Q: What are the target and the starting binder?

A: The target is a PAS domain-containing protein from Methanosarcina siciliae, possibly just one domain of it: MVDYTQLFNNDYAVMLLIDPESLYIINANNAASNYYGWSCEELRQKKISQIDILSEIKMKAKLSEAKKGIKHHFTFKHQLRNHEIHDVEICAIPINTEEKTLLCFIVRDITETKKVEEESLLIDEYAEKDLVCI

The starting design is a 67-residue minibinder: SAEELYRFFMSMDVPERDKELVQREYEEMLRRVEEAERSGDYEGARREAEDFYDDLLELIDALAPLQ

Co-folded model of the target and the binder:
Amino acid sequence: MVDYTQLFNNDYAVMLLIDPESLYIINANNAASNYYGWSCEELRQKKISQIDILSEIKMKAKLSEAKKGIKHHFTFKHQLRNHEIHDVEICAIPINTEEKTLLCFIVRDITETKKVEEESLLIDEYAEKDLVCI
Amino acid sequence: SAEELYRFFMSMDVPERDKELVQREYEEMLRRVEEAERSGDYEGARREAEDFYDDLLELIDALAPLQ
Repeated sequence: MVDYTQLFNNDYAVMLLIDPESLYIINANNAASNYYGWSCEELRQKKISQIDILSEIKMKAKLSEAKKGIKHHFTFKHQLRNHEIHDVEICAIPINTEEKTLLCFIVRDITETKKVEEESLLIDEYAEKDLVCI
Repeated sequence: SAEELYRFFMSMDVPERDKELVQREYEEMLRRVEEAERSGDYEGARREAEDFYDDLLELIDALAPLQ
């Protein structure tokens, strides 16, 4: 039997445990607390829809898809405590309990990766244009 | 229309929690539409209703069982 408590309580990967029915954050690890800027206790008082910029209806739809196993990988925008909006890549893992299915979000900030990719595409466009002009 | 889709959703056999969520969001959308119209932003008002409609369609599809 695998002890998932040690996996969740790591300090490296941002993880949230979410109830897809209520949208509440059931738990958050230390990496999540550091990333979002709220304590784990404060995060447990929030709905994921209060962090994501999508409407609550749209968030409910997305979590319902994840609960059904239809889609596990998402790109969202999350607002941190300091009001910055970051691009995040999320792997949503269904966790079955006796009473209900919960979702574990593994969160990766891709804000800097997207900026580098966008700058690289622009640089390639300029380099191509410069070659033509030469 | 957004109102017609809302009434359809409320007639569906879905959890009361989901009906409460959609009702709250519908009422908030109506308030934003009214405010936009009062300020003369009719395009913004239309967009609010369209966004609600599209989001609710997505939710209906996500909650429907596969047939």

All structures and binding effects described here are computed, not measured.

Q: Where does the binder sit?

A: Its second and third helices lie against a lysine-rich, mostly helical stretch of the target, from Ser55 to Lys68, and approach target loop residues Glu21 and Lys47. The best design so far serves as the reference, beginning with this one.

Q: Binder Gln67, at the tail's end, has no lasting target contact. Is binding diminished in the Gln67Asn mutant?

A: No, predicted binding is undiminished. The shorter amide also stays off the target, and the reference stands.

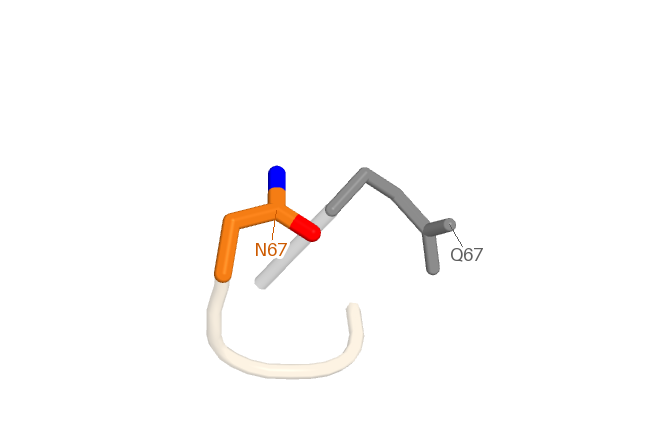
Gln67Asn, with the old side chain gray and the new one orange; target residues, blue in these close-ups, are too distant to appear. The close-ups each come from a single predicted structure, whose polar contacts are dashed; the description keeps to bonds found in a majority of the models.

Q: Binder Ala62, in helix 3, rests on target Ala61 and has a backbone hydrogen bond with target Lys68. Does Ala62Leu reduce affinity?

A: Yes, predicted affinity decreases. Leucine keeps both contacts and reaches target Glu65, but binder Glu58 loses its salt bridge to target Lys62 and its packing against Lys58. The added bulk may shift the helix.

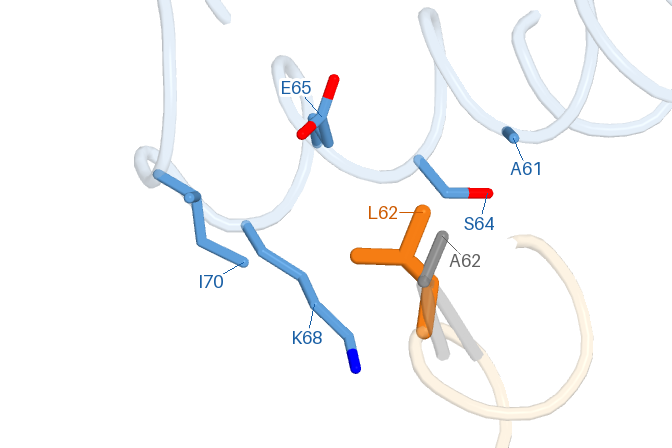
Ala62Leu beside target Ala61, Ser64, Glu65 and Lys68.

Q: Binder Leu63, next along, grazes target Ser64 and Lys68. Is Leu63Glu a poorer binder than the reference?

A: Yes, a far poorer one in the predictions. Glutamate only brushes those residues and target Lys60, forming no salt bridge. A charge may be costly in a spot suited to a nonpolar side chain.

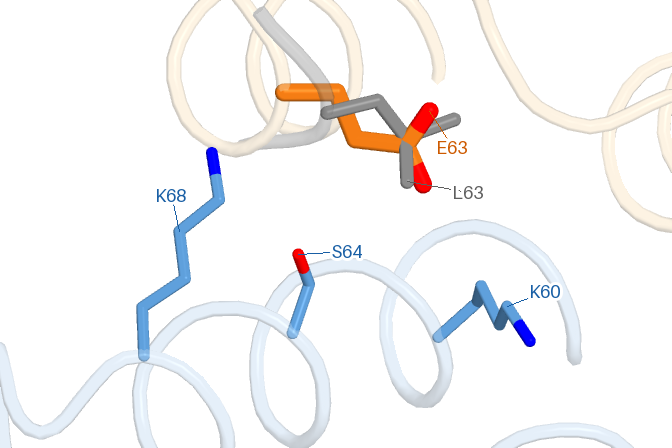
Leu63Glu near target Lys60, Ser64 and Lys68.

Q: Binder Arg17, in helix 2, lies against target Glu21. Is binding diminished with Arg17Leu?

A: Yes, predicted binding is greatly diminished, and no reliable pose emerges. A long, positive side chain probably suits this acidic neighbor better.

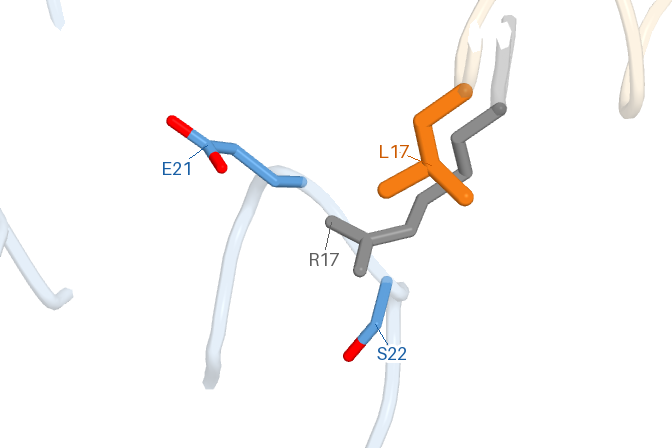
Arg17Leu with target Glu21 and Ser22.

Q: Do Arg17Tyr and Ala62Arg together, at those same contacts with target Glu21, Ala61 and Lys68, reduce affinity?

A: Yes, predicted affinity falls steeply, and the binder's placement is uncertain. Losing Arg17 again is a plausible cause, but the two effects cannot be separated.

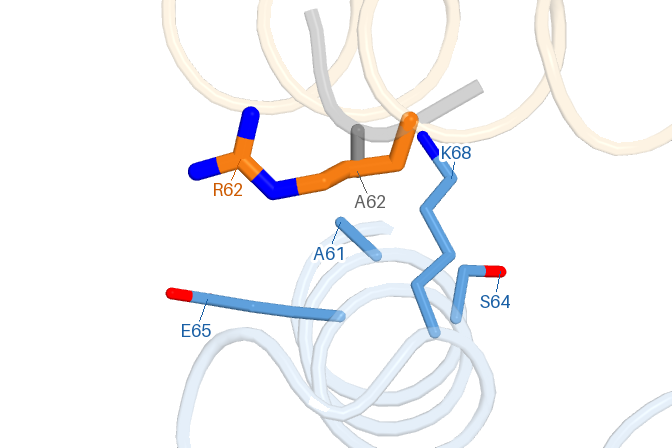
Ala62Arg near target Ala61, Ser64, Glu65 and Lys68.

Q: Binder Glu58, in helix 3, forms salt bridges with target Lys58 and Lys62, touches Ala61 and sits near Glu65. Is Glu58Arg a poorer binder?

A: Yes, it is predicted to be much poorer. Arginine pairs with target Glu65 but gives up both lysine bridges and faces the like charges of Lys62 and Lys71. Contacts rearrange elsewhere too, with binder Val22 and Phe52 leaving target Ile57. One new ion pair apparently cannot compensate.

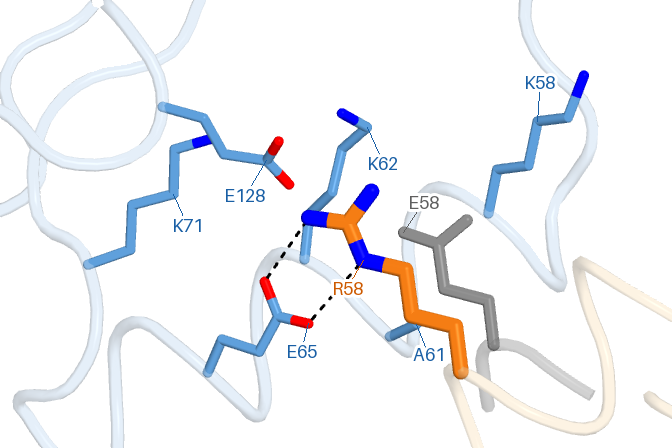
Glu58Arg among target Lys58, Ala61, Lys62, Glu65 and Lys71.

Q: Is binding diminished when Glu58Val puts a neutral residue by those lysines?

A: Yes, sharply in the predictions, with no dependable pose. Since both reversing and removing the charge fare badly, the acid itself probably matters.

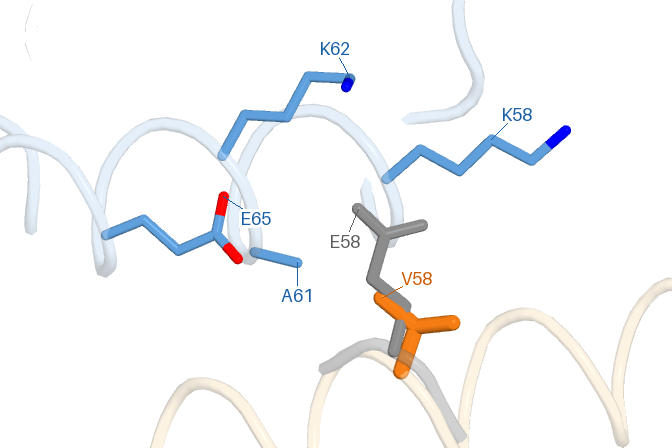
Glu58Val facing target Lys58, Ala61, Lys62 and Glu65.

Q: Binder Leu21, in helix 2, nestles against target Glu56, Ile57 and Lys60. Does Leu21Met reduce affinity?

A: No, predicted affinity increases, and this mutant becomes the reference. Methionine keeps the same partners, and its flexible, unbranched chain may fit them better. Elsewhere, binder Leu66 meets target Lys68, while binder Glu58 stops packing against target Lys58.

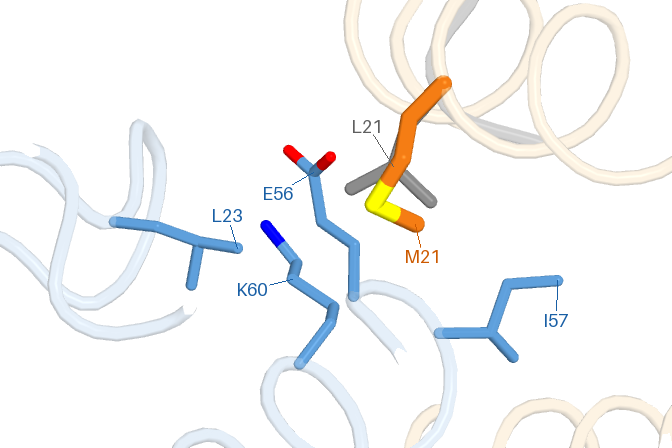
Leu21Met against target Leu23, Glu56, Ile57 and Lys60.

Q: Binder Pro65, in the tail, just skims target Lys68. Is Pro65Ile a poorer binder?

A: Yes, the modelled binding is poorer. Isoleucine finds no stable contact, and binder Ala64 loses its backbone hydrogen bond with target Lys68. Proline's rigidity may help position the tail.

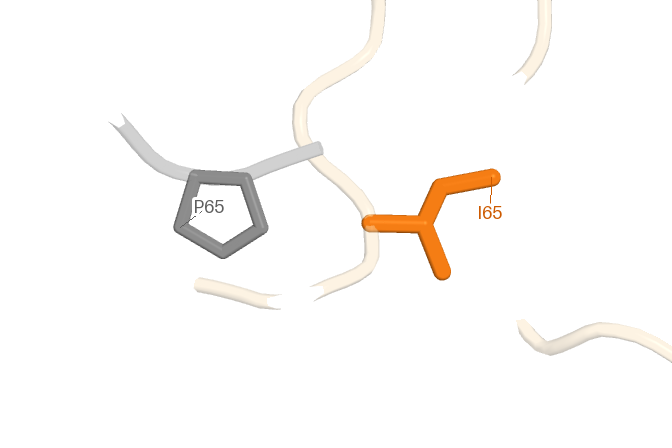
Pro65Ile, with the old binder laid onto the new pose and no target residue in range.

Q: Binder Glu43, in helix 3, lies away from the interface. Is binding diminished with Glu43Ala?

A: No, predicted binding is about the same. Alanine does not engage the target either, and the reference keeps its glutamate.

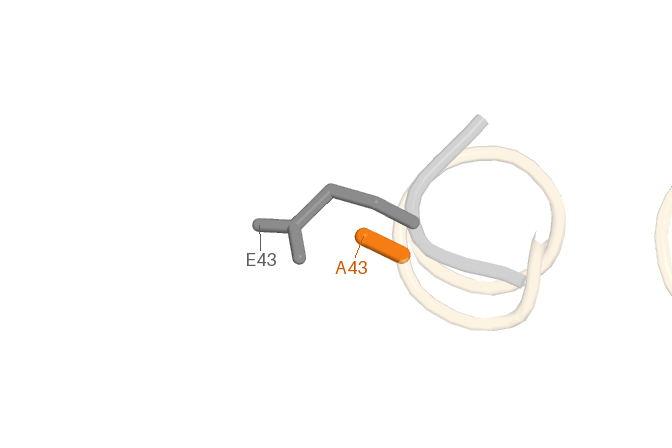
Glu43Ala, with no target residue near enough to draw.

Q: Binder Glu25, in helix 2, touches target Ile57 and Glu56, despite sharing the latter's charge. Does Glu25Arg reduce affinity?

A: Yes, computed affinity decreases markedly. Arginine forms a salt bridge with target Glu56 and still touches Ile57, while binder Leu66 slips off target Lys68. These contacts do not explain so large a drop, though extra positive charge may suit a lysine-rich site poorly.

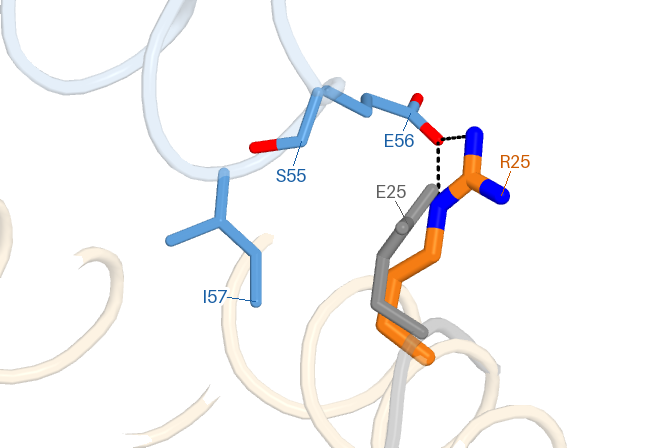
Glu25Arg beside target Ser55, Glu56 and Ile57.

Q: Binder Arg24, next door, bridges to target Glu56 and lies near target Lys47. Is Arg24Leu a poorer binder?

A: Yes, far poorer by prediction. Leucine has no lasting hold on the target, suggesting that the salt bridge outweighs any repulsion from Lys47.

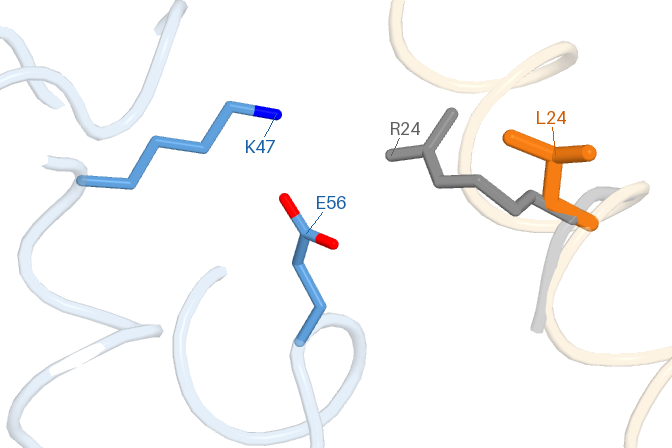
Arg24Leu with target Lys47 and Glu56.

Q: Back at binder Ala62, by target Ala61 and Lys68, is binding diminished with Ala62Asn?

A: Yes, predicted binding is strongly diminished. Both contacts survive, though binder Leu66 leaves target Lys68. Asparagine is a poor helix former and gains no side-chain hydrogen bond to the target, which may explain the cost.

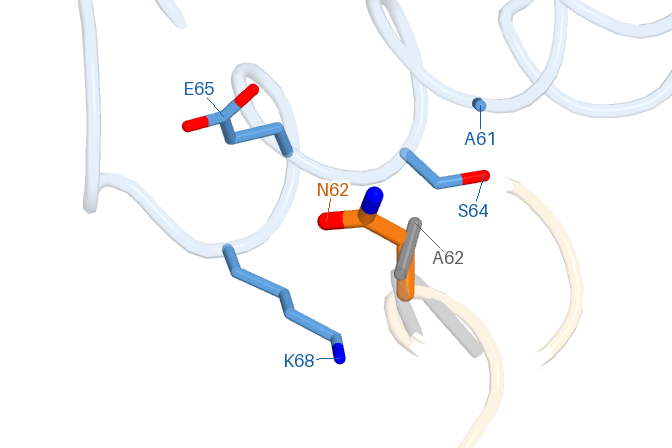
Ala62Asn near target Ala61, Ser64, Glu65 and Lys68.

Q: Do Leu57Gln, at a helix 3 position off the interface, and Ala62Val, at that same Ala61 and Lys68 contact, together reduce affinity?

A: No, predicted affinity increases, and both substitutions enter the reference. Binder Gln57 stays clear of the target. Val62 trades target Ala61 for Ser64 and Glu65 and keeps the backbone bond with Lys68, which binder Ala64 and Leu66 release. Compact, nonpolar valine may fit where leucine and asparagine do not, but neither substitution is tested alone, so the credit is unresolved.

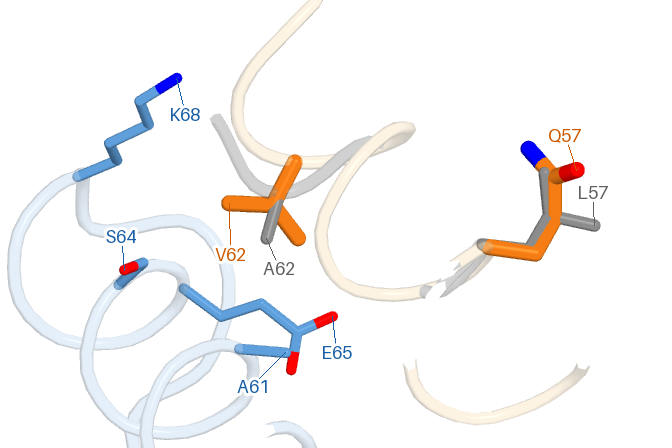
The Leu57Gln and Ala62Val mutant, with target Ala61, Ser64, Glu65 and Lys68.

Q: Binder Met21 contacts target Glu56, Ile57 and Lys60, while binder Leu63 grazes target Ser64 and Lys68. Is the Met21Leu, Leu63Phe mutant a poorer binder?

A: Yes, it is predicted to be poorer, so the reference keeps Met21 and Leu63. Both positions retain their partners. Undoing the earlier methionine gain could account for this, leaving phenylalanine's own effect unknown.

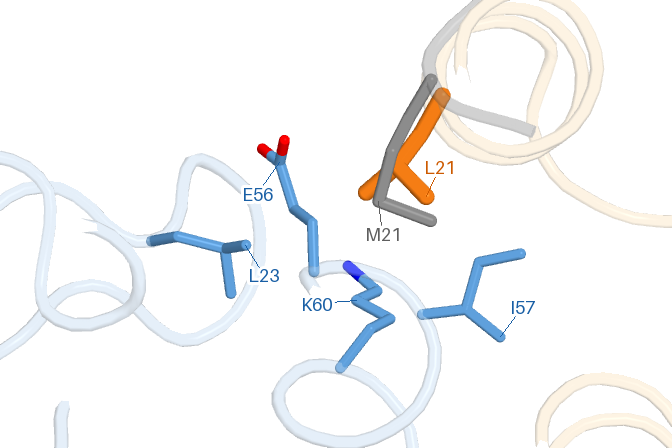
Met21Leu against target Leu23, Glu56, Ile57 and Lys60.

Q: Binder Gln67 still has no stable target contact. Is binding diminished by Gln67Asn in the current reference?

A: No, predicted binding again holds level. Asparagine also finds no partner, and glutamine stays.

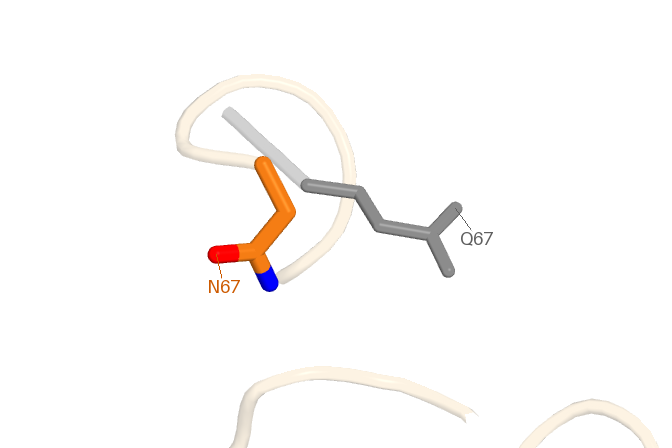
Gln67Asn, with no target residue close enough to show.

Q: Binder Leu59, in helix 3, presses on target Ile57, Lys60 and Ala61. Does Leu59Val reduce affinity?

A: Yes, predicted affinity drops heavily. Valine retains target Ile57 and Ala61 but no longer reaches Lys60. It probably underfills this central space, and it also favors helices less than leucine does.

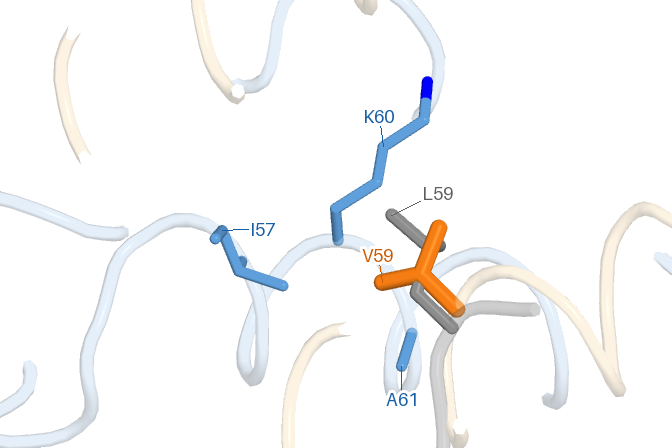
Leu59Val with target Ile57, Lys60 and Ala61.

Q: Which design is best overall?

A: The one carrying Leu21Met, Leu57Gln and Ala62Val. It has a confidently modelled interface and is predicted to bind far better than the start: SAEELYRFFMSMDVPERDKEMVQREYEEMLRRVEEAERSGDYEGARREAEDFYDDLQELIDVLAPLQ

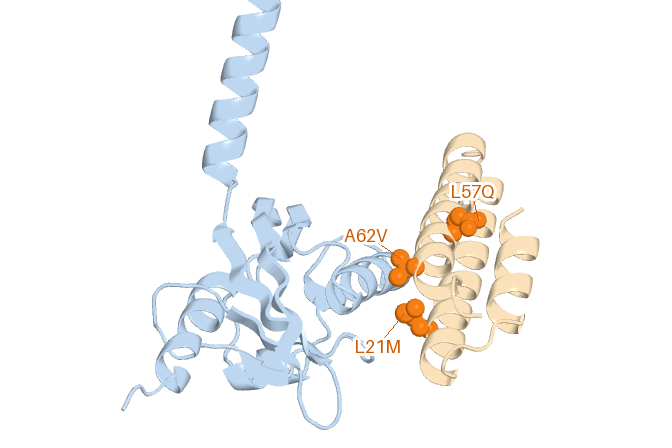
The final complex, with the target pale blue, the binder pale orange and the side chains that differ from the start as orange spheres.

Q: What does this target want from a binder?

A: The predictions favor a nonpolar center ringed by charges. Binder Met21, Val22, Phe52 and Leu59 gather around target Ile57, with methionine preferred to leucine at 21 and leucine to valine at 59.

Around them, binder Glu58 pairs with target Lys58 and Lys62, and binder Arg24 with target Glu56. Binder Asp18 and Asp55 bridge to target Lys60 and Lys58 respectively, though neither is varied. The predictions also favor keeping binder Arg17, which ends up against target Ser22, along with Glu25, Leu63 and Pro65. Binder position 62 seems to suit a small nonpolar residue, alanine or, alongside Gln57, valine, while positions 43 and 67 tolerate the substitutions tried.

The changes to avoid are stripping the charge from binder 17, 24 or 58, placing arginine at 25 or 58, leucine or asparagine at 62 or glutamate at 63, and shortening Leu59. A new salt bridge alone does not ensure stronger predicted binding.